Researcher: A tryptophan sits on a helix of my target, a HolC family DNA polymerase III chi subunit from Francisellaceae, and my binder is a nanobody placed against it.

Target: MKVSFRILNSNIDEELMNYITDFVVKGYSPEKRVAILADKTLAKHIDEKLWKDGEDIFIPHFCAINSTEYDKYPNVPVFITDNMFLVLDHDLLINITNLPVNIAKKAPKEIIEIVDQKENRLAVSRKKYVYYKQLGIQPKHEKG

Starting nanobody: EVQLVESGGGLVQAGGSLRLSCVASGIIFSEAVIAWYRQPPGNERDWVATIKGSSTYYADSVKGRFTVSRDNAKNTLYLQMNSLEPEDTATYYCWDMRGKIWGQGTLVTVSS

Folding the sequences together gives this model.
């Protein structure tokens, strides 16, 4: 299981969302199941932005941020949620929440921790790094 | 209130064709992003096709066999399914992707 940190040079939420949606579009494969874990506000914005992207390819996606949606959602190559328990079966998990991914029972094949220059996200990223190291994982740092 | 009602499902032999309809109400249909999903027995709902404006998009498993179209005057989305295979057996749902509203579904059974 792989963990990497992607560190952005911006503290602007729109640039964070642009990075995430561009990353998802460029890496899209119908066989690859990708999850994005985000708080409700960011999840909604990412969902809306994926609708607006004018590309030659449409990416099927679903955003689950309430109890009805947690209980009943389609199988899609890109899944967006604030519920960490729904994202542990994916090939790739992109985490932009303030918590590390709890992998004690189940883990995705790869986790990408997205970090920008907002102070709380930087502080949390250091705690996330320690958490994964304590589990015996050697996280990689990659430029955004 | 948004409502979606699917129809046109039934039993067909492999190699056959069916046309599904999804009648929408309570939305500006010409601006809507509407999709077909299917749920095979005992499985999750899988994406089939989407119409967004004048653009159409398909899952690889149905490209060349299925065609989505819309009639804005009738607020109706169509799914033309050709060269049907037993693996296409599923309940087919219409889905308003932005409003997150599902239809009730229509069952398609493809026998070998």
């Amino acid at each position: 299981m792989k963990v990497s940190f992607r560190i952005l040079n911006s503290n602007i939420d729109e640039e964070l969302m642009n990075y995430i949606t561009d990353f998802v579009v460029k890496g899209y494969s119908p066989e690859k199941r990708v999850a994005i874990l985000a708080d409700k506000t960011l999840a909604k914005h990412i969902d809306e932005k994926l609708w607006k992207d004018g590309e030659d390819i449409f990416i099927p996606h679903f955003c689950a941020i309430n109890s009805t949606e947690y209980d009943k959602y389609p199988n899609v190559p890109v899944f967006i949620t604030d519920n960490m328990f729904l994202v542990l079966d994916h090939d790739l998990l992109i985490n932009i929440t303030n918590l590390p991914v709890n992998i004690a029972k189940k883990a995705p094949k790869e986790i990408i921790e997205i970090v920008d220059q907002k102070e709380n996200r930087l502080a949390v990223s250091r705690k996330k790094y320690v958490y994964y190291k304590q589990l015996g994982i050697q996280p990689k740092h990659e430029k955004g | 209130e948004v409502q979606l009602v699917e129809s046109g499902g039934g039993l067909v032999q492999a190699g056959g064709s069916l046309r599904l309809s999804c009648v929408a109400s309570g939305i500006i249909f010409s601006e809507a992003v509407i999709a077909w999903y299917r749920q095979p027995p005992g499985n999750e709902r899988d994406w089939v096709a989407t119409i967004k404006g004048s653009s159409t998009y398909y899952a690889d498993s149905v490209k060349g066999r299925f065609t989505v179209s819309r009639d804005n005057a009738k607020n109706t989305l169509y799914l033309q399914m050709n060269s049907l295979e037993p693996e296409d057996t599923a309940t087919y749902y219409c889905w308003d992707m932005r409003g997150k509203i599902w239809g009730q579904g229509t069952l398609v059974t493809v026998s070998s």

Modeller: That is the target's Trp51, numbering each chain sequentially rather than by an antibody scheme. All structures and outcomes here are computed, and real binding may differ. Each design is compared with the parent, the best one so far.

Researcher: Does T50S/Y57S/R98N bind better or worse than the starting nanobody?

Modeller: Worse; predicted binding drops. In the parent, Thr50 and Tyr57 of CDR2 rest against the target's Phe58, and Arg98 of CDR3 against its Trp51. The design has no reliable placement. Shorter side chains may leave those rings uncovered, but no single replacement can be blamed.

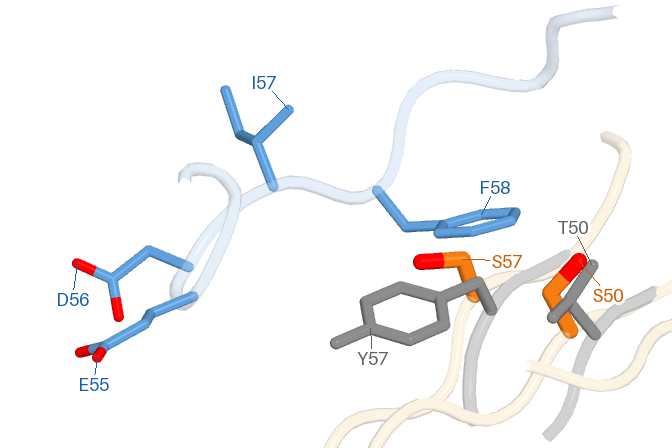
Y57S and T50S near the target's Glu55 and Phe58, with old side chains gray, new ones orange and target residues blue. These views use one predicted model apiece and draw its polar contacts as dashes; the description keeps to bonds found in a majority of the models.

Researcher: Does V33P/Y57V/R98D make a weaker binder?

Modeller: Yes, a weaker one is predicted, with an uncertain position. The parent's Val33, in CDR1, and Arg98 both touch the target's Trp51. Proline constrains the backbone, aspartate reverses a charge and valine removes the ring beside the target's Phe58; any could matter.

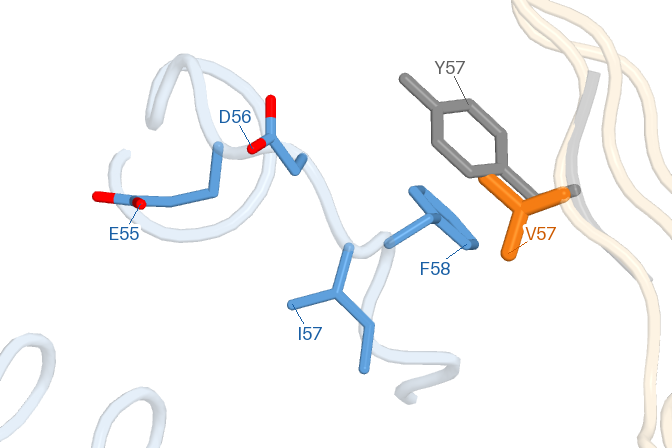
Y57V laid onto the parent's pose, near the target's Ile57 and Phe58.

Researcher: Does Y57D alone damage the interface?

Modeller: Yes, predicted binding suffers, and no trustworthy pose emerges. This isolates the binder's Tyr57. Its ring probably suits the target's Phe58 better than a short carboxylate, which would also lie near the acidic Glu55 and Asp56.

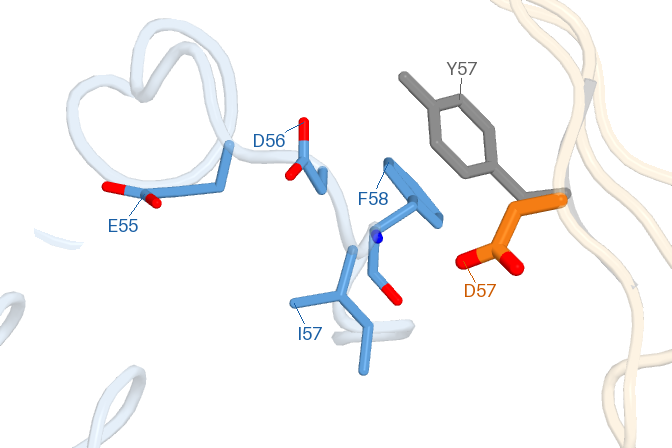
Y57D laid onto the parent's pose, beside the target's Glu55, Asp56 and Phe58.

Researcher: With T50K, would binding suffer?

Modeller: Yes, it is expected to, and the placement becomes doubtful. The binder's compact Thr50 fits against the target's Phe58, where a long, charged lysine may be hard to bury.

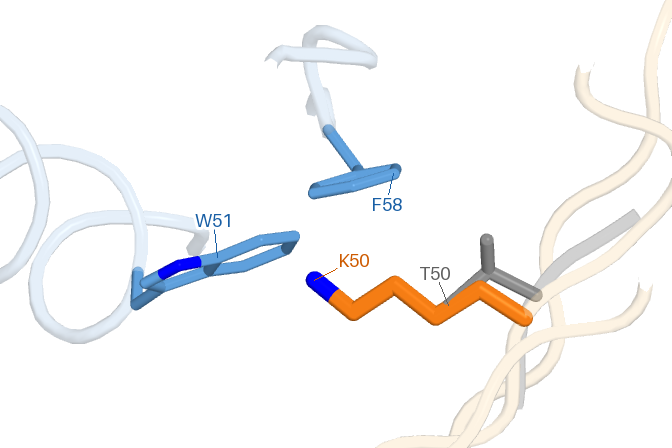
T50K with the target's Trp51 and Phe58.

Researcher: True or false: M97F/K100Q strengthens binding.

Modeller: False; modelled binding weakens. In the parent's CDR3, Met97 touches the target's Trp51 and Phe58, while Lys100 forms a salt bridge with Glu69 and a hydrogen bond to the Cys63 backbone. Glutamine cannot keep the salt bridge and phenylalanine is less adaptable than methionine, but without a dependable pose the cause stays open.

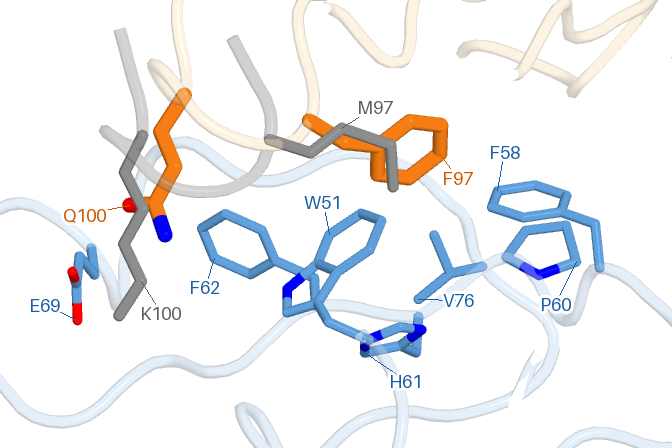
M97F and K100Q among the target's Trp51, Phe58, Phe62 and Glu69.

Researcher: Is V33Y better or worse than the parent?

Modeller: Far better in the prediction, so it becomes the parent. Like valine, the binder's Tyr33 lies against the target's Trp51, and its broad ring plausibly covers more of the indole. The binder's Tyr57 also gains a hydrogen bond to the target's Glu55 backbone. The gain comes even though Met97 loses the target's Phe58 and Arg98 loses Trp51.

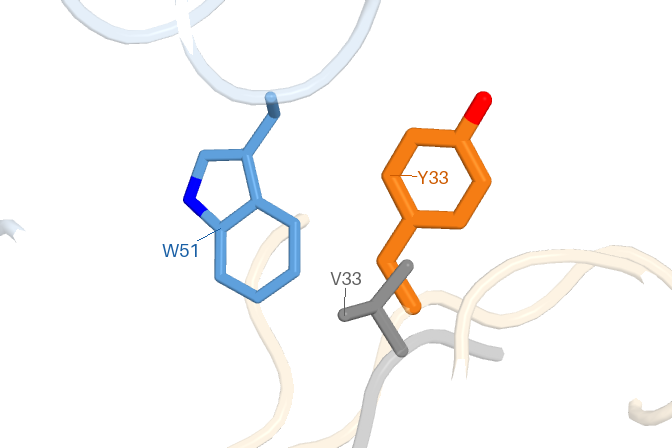
V33Y beside the target's Trp51.

Researcher: Is Y33D/Y57V/K100P a weaker binder?

Modeller: Yes, much weaker by prediction, with no credible pose. It removes the binder's rings facing the target's Trp51 and its Ile57 and Phe58, plus the lysine paired with Glu69. Their separate costs are unknown.

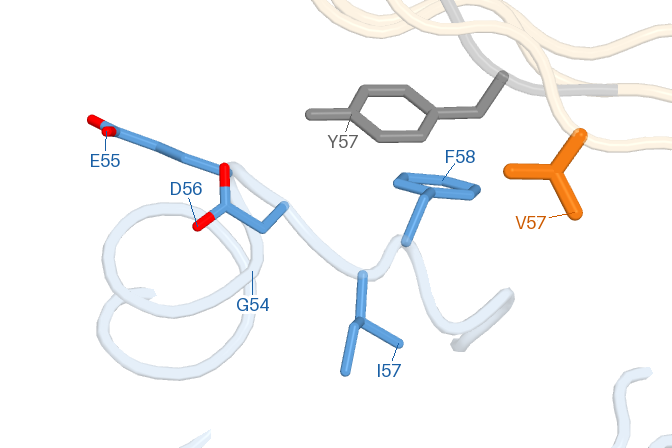
Y57V near the target's Glu55, Ile57 and Phe58.

Researcher: Does K52W/S55R/K100V harm the interface?

Modeller: Yes, predicted binding suffers badly, and the complex is unresolved. The parent's Lys52, in CDR2, hydrogen bonds to the target's backbone at Trp51 and Asp53, while Ser55 only grazes its Glu55. Added bulk may crowd that loop, and valine cannot make Lys100's salt bridge.

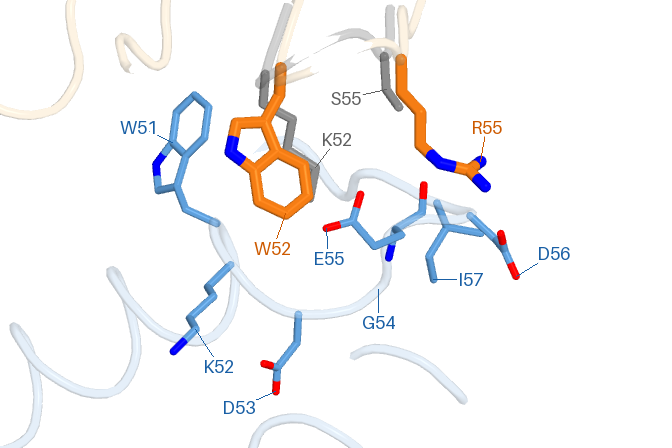
K52W and S55R laid onto the parent's pose, along the target's Trp51 to Ile57.

Researcher: Would binding suffer with F29V/Y33V/I34M?

Modeller: Yes, a large drop is predicted. The binder's Val33 still touches the target's Trp51, but its Lys52 loses the Asp53 backbone bond and its Tyr57 loses Ile57. CDR1 positions 29 and 34 make no lasting target contact before or after. Since V33Y helped alone, reversing it is the likeliest cause.

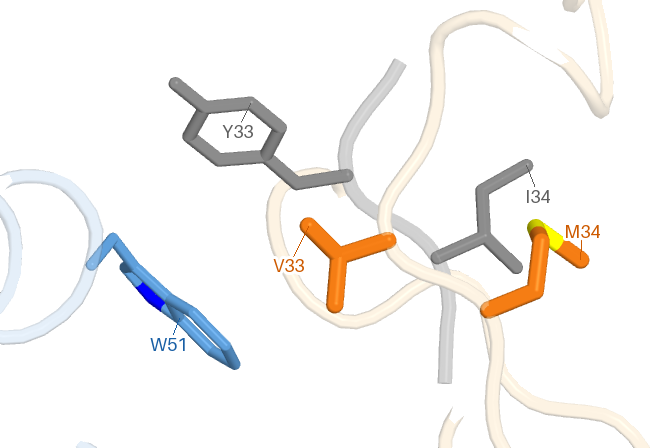
Y33V and I34M with the target's Trp51.

Researcher: True or false: Y33N/Y57A/K100L improves binding.

Modeller: False; computed binding falls sharply, and the nanobody cannot be placed with confidence. Small side chains replace the tyrosines at the target's Trp51 and Phe58, and leucine has no polar tip for its Cys63 backbone or Glu69. All these losses may contribute.

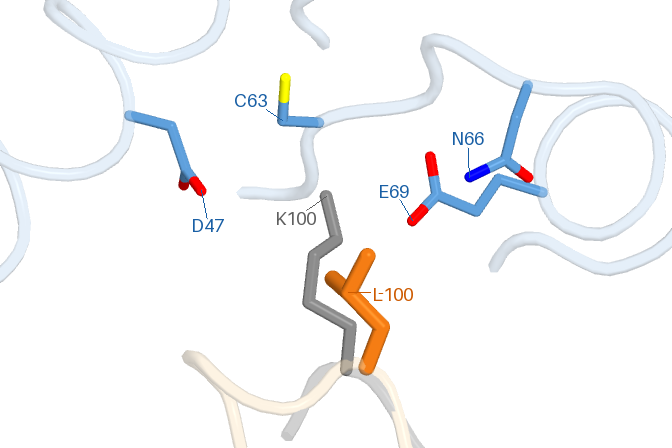
K100L laid onto the parent's pose, near the target's Asp47, Cys63 and Glu69.

Researcher: Does S55H/Y57E bind better or worse?

Modeller: Far worse, the prediction says, and the pose shifts. The binder's His55 now meets the target's Phe58, while Glu57 leaves that ring to touch Pro30 and hydrogen bond with Tyr28. Other contacts form, but the binder's framework Glu44 and Arg45 lose their hold on the target's Pro74 and Asn75. New contacts apparently need not repay a displaced interface.

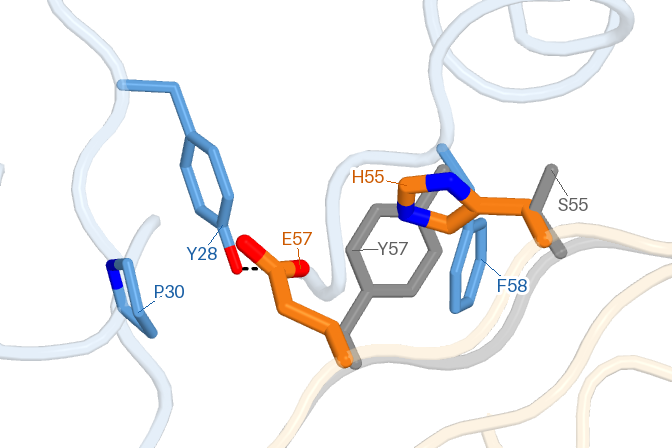
Y57E and S55H near the target's Tyr28, Pro30 and Phe58, with the parent laid onto the new pose.

Researcher: Does I34M/M97K/K100Y weaken the binder?

Modeller: No, it is predicted to be stronger, and becomes the parent. The binder's Lys97 keeps methionine's contact with the target's Trp51 and turns a simple contact with Glu48 into a salt bridge. Tyr100 gives up the Glu69 salt bridge, but keeps the Cys63 backbone bond, hydrogen bonds to Asp47 and lies against Phe62, Cys63 and Glu69. Both offer a nonpolar body with a polar tip, which seems to suit this aromatic, acidic patch. Met34 stays off the target, and the credit cannot be divided.

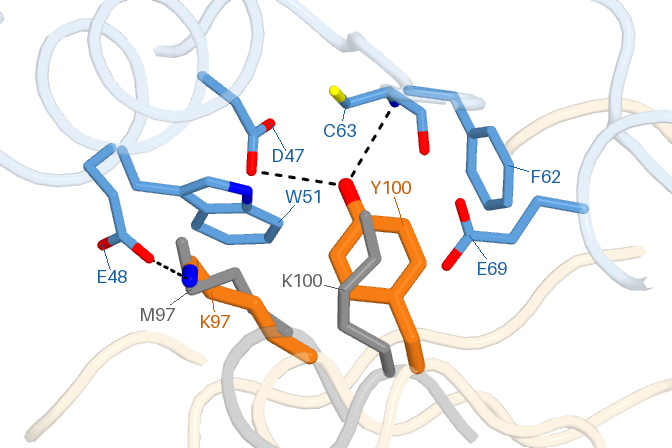
K100Y and M97K among the target's Asp47, Glu48, Trp51 and Phe62.

Researcher: Does G53D/G99S damage the interface?

Modeller: No, predicted binding benefits, making this the parent. Neither position, in CDR2 and CDR3 respectively, holds a persistent target contact before or after. Replacing glycines might steady the loops, but the contacts do not explain the gain.

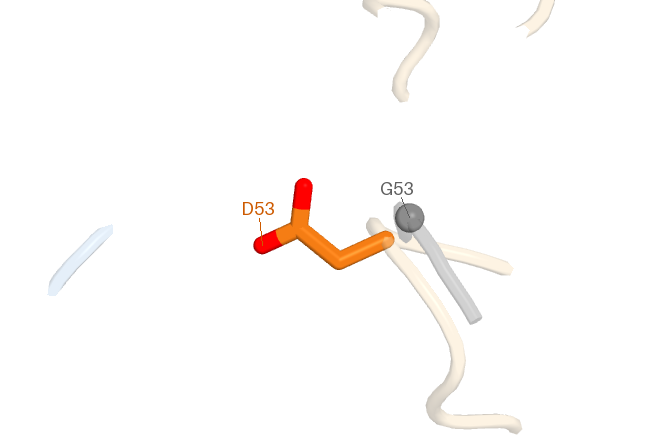
G53D, with no target residue close enough to draw.

Researcher: If Y33I/K97M were made, would binding suffer?

Modeller: Yes, heavily, according to the prediction. The parent's Tyr33 and Lys97 both touch the target's Trp51, with the lysine now bridging to Asp47. The design adopts a different pose, with Ile33 against the target's Leu99 and Met97 against its Met84 and Pro100. Losing ring and charge together may release the original site.

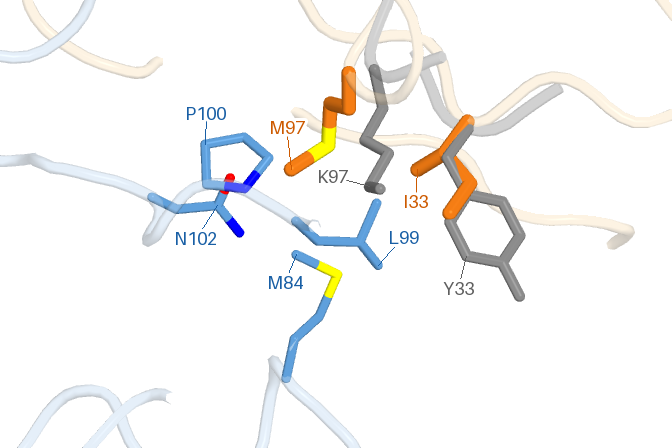
K97M and Y33I near the target's Met84, Leu99 and Pro100, with the parent laid onto the new pose.

Researcher: True or false: A32T/S55G strengthens binding.

Modeller: False; predicted binding is essentially unchanged, so the parent stays. Neither CDR position engages the target consistently, before or after. The binder's Lys52 picks up a contact with the target's Phe58, without evident benefit.

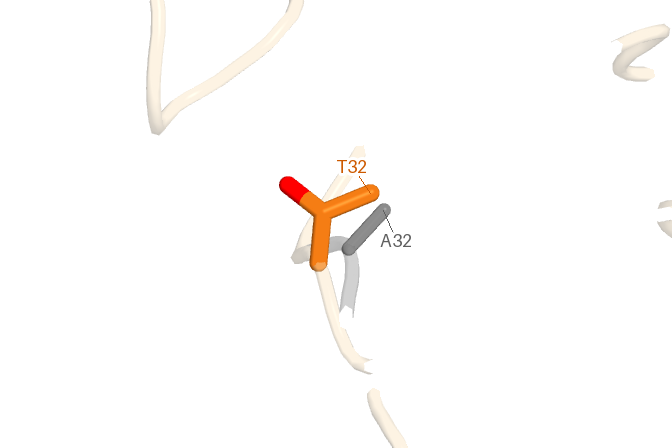
A32T, with no target residue near enough to show.

Researcher: Which design is best overall?

Modeller: The one carrying V33Y/I34M/G53D/M97K/G99S/K100Y. Its predicted binding is far better than the start's, and its interface is confidently modelled.

Final nanobody: EVQLVESGGGLVQAGGSLRLSCVASGIIFSEAYMAWYRQPPGNERDWVATIKDSSTYYADSVKGRFTVSRDNAKNTLYLQMNSLEPEDTATYYCWDKRSYIWGQGTLVTVSS

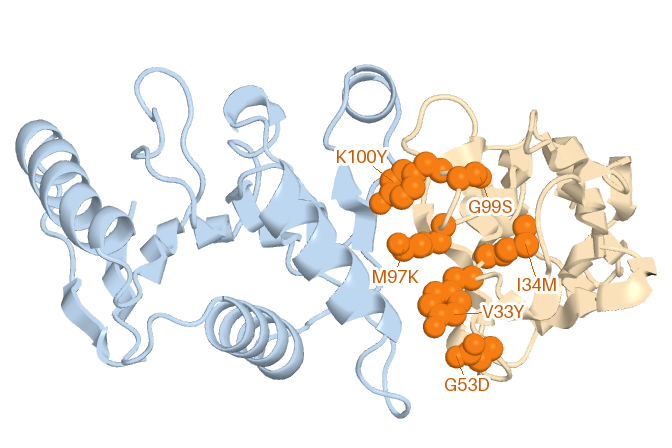
The final complex, with the target pale blue, the binder pale orange and side chains that differ from the start as orange spheres.

Researcher: What does this target want from a binder?

Modeller: The predictions favor covering its aromatic residues while pairing with the polar groups around them. The clearest preferences are tyrosine at binder position 33 against the target's Trp51, and Tyr57 with a compact Thr50 against its Phe58. The binder's Lys97 and Tyr100, favored as part of a group, combine contact with Trp51 and Phe62 respectively with polar bonds to Asp47, while Lys52 bonds to the Trp51 backbone.

The binder's Trp47, Trp95 and Trp102 extend the cover over the target's Phe58, Phe62 and Pro74, and its framework residues 44 to 46 hold Asn75, though none was varied. The predictions argue against an acid at binder position 57, lysine at 50, and combinations that trade Tyr33 or Tyr57 for smaller side chains.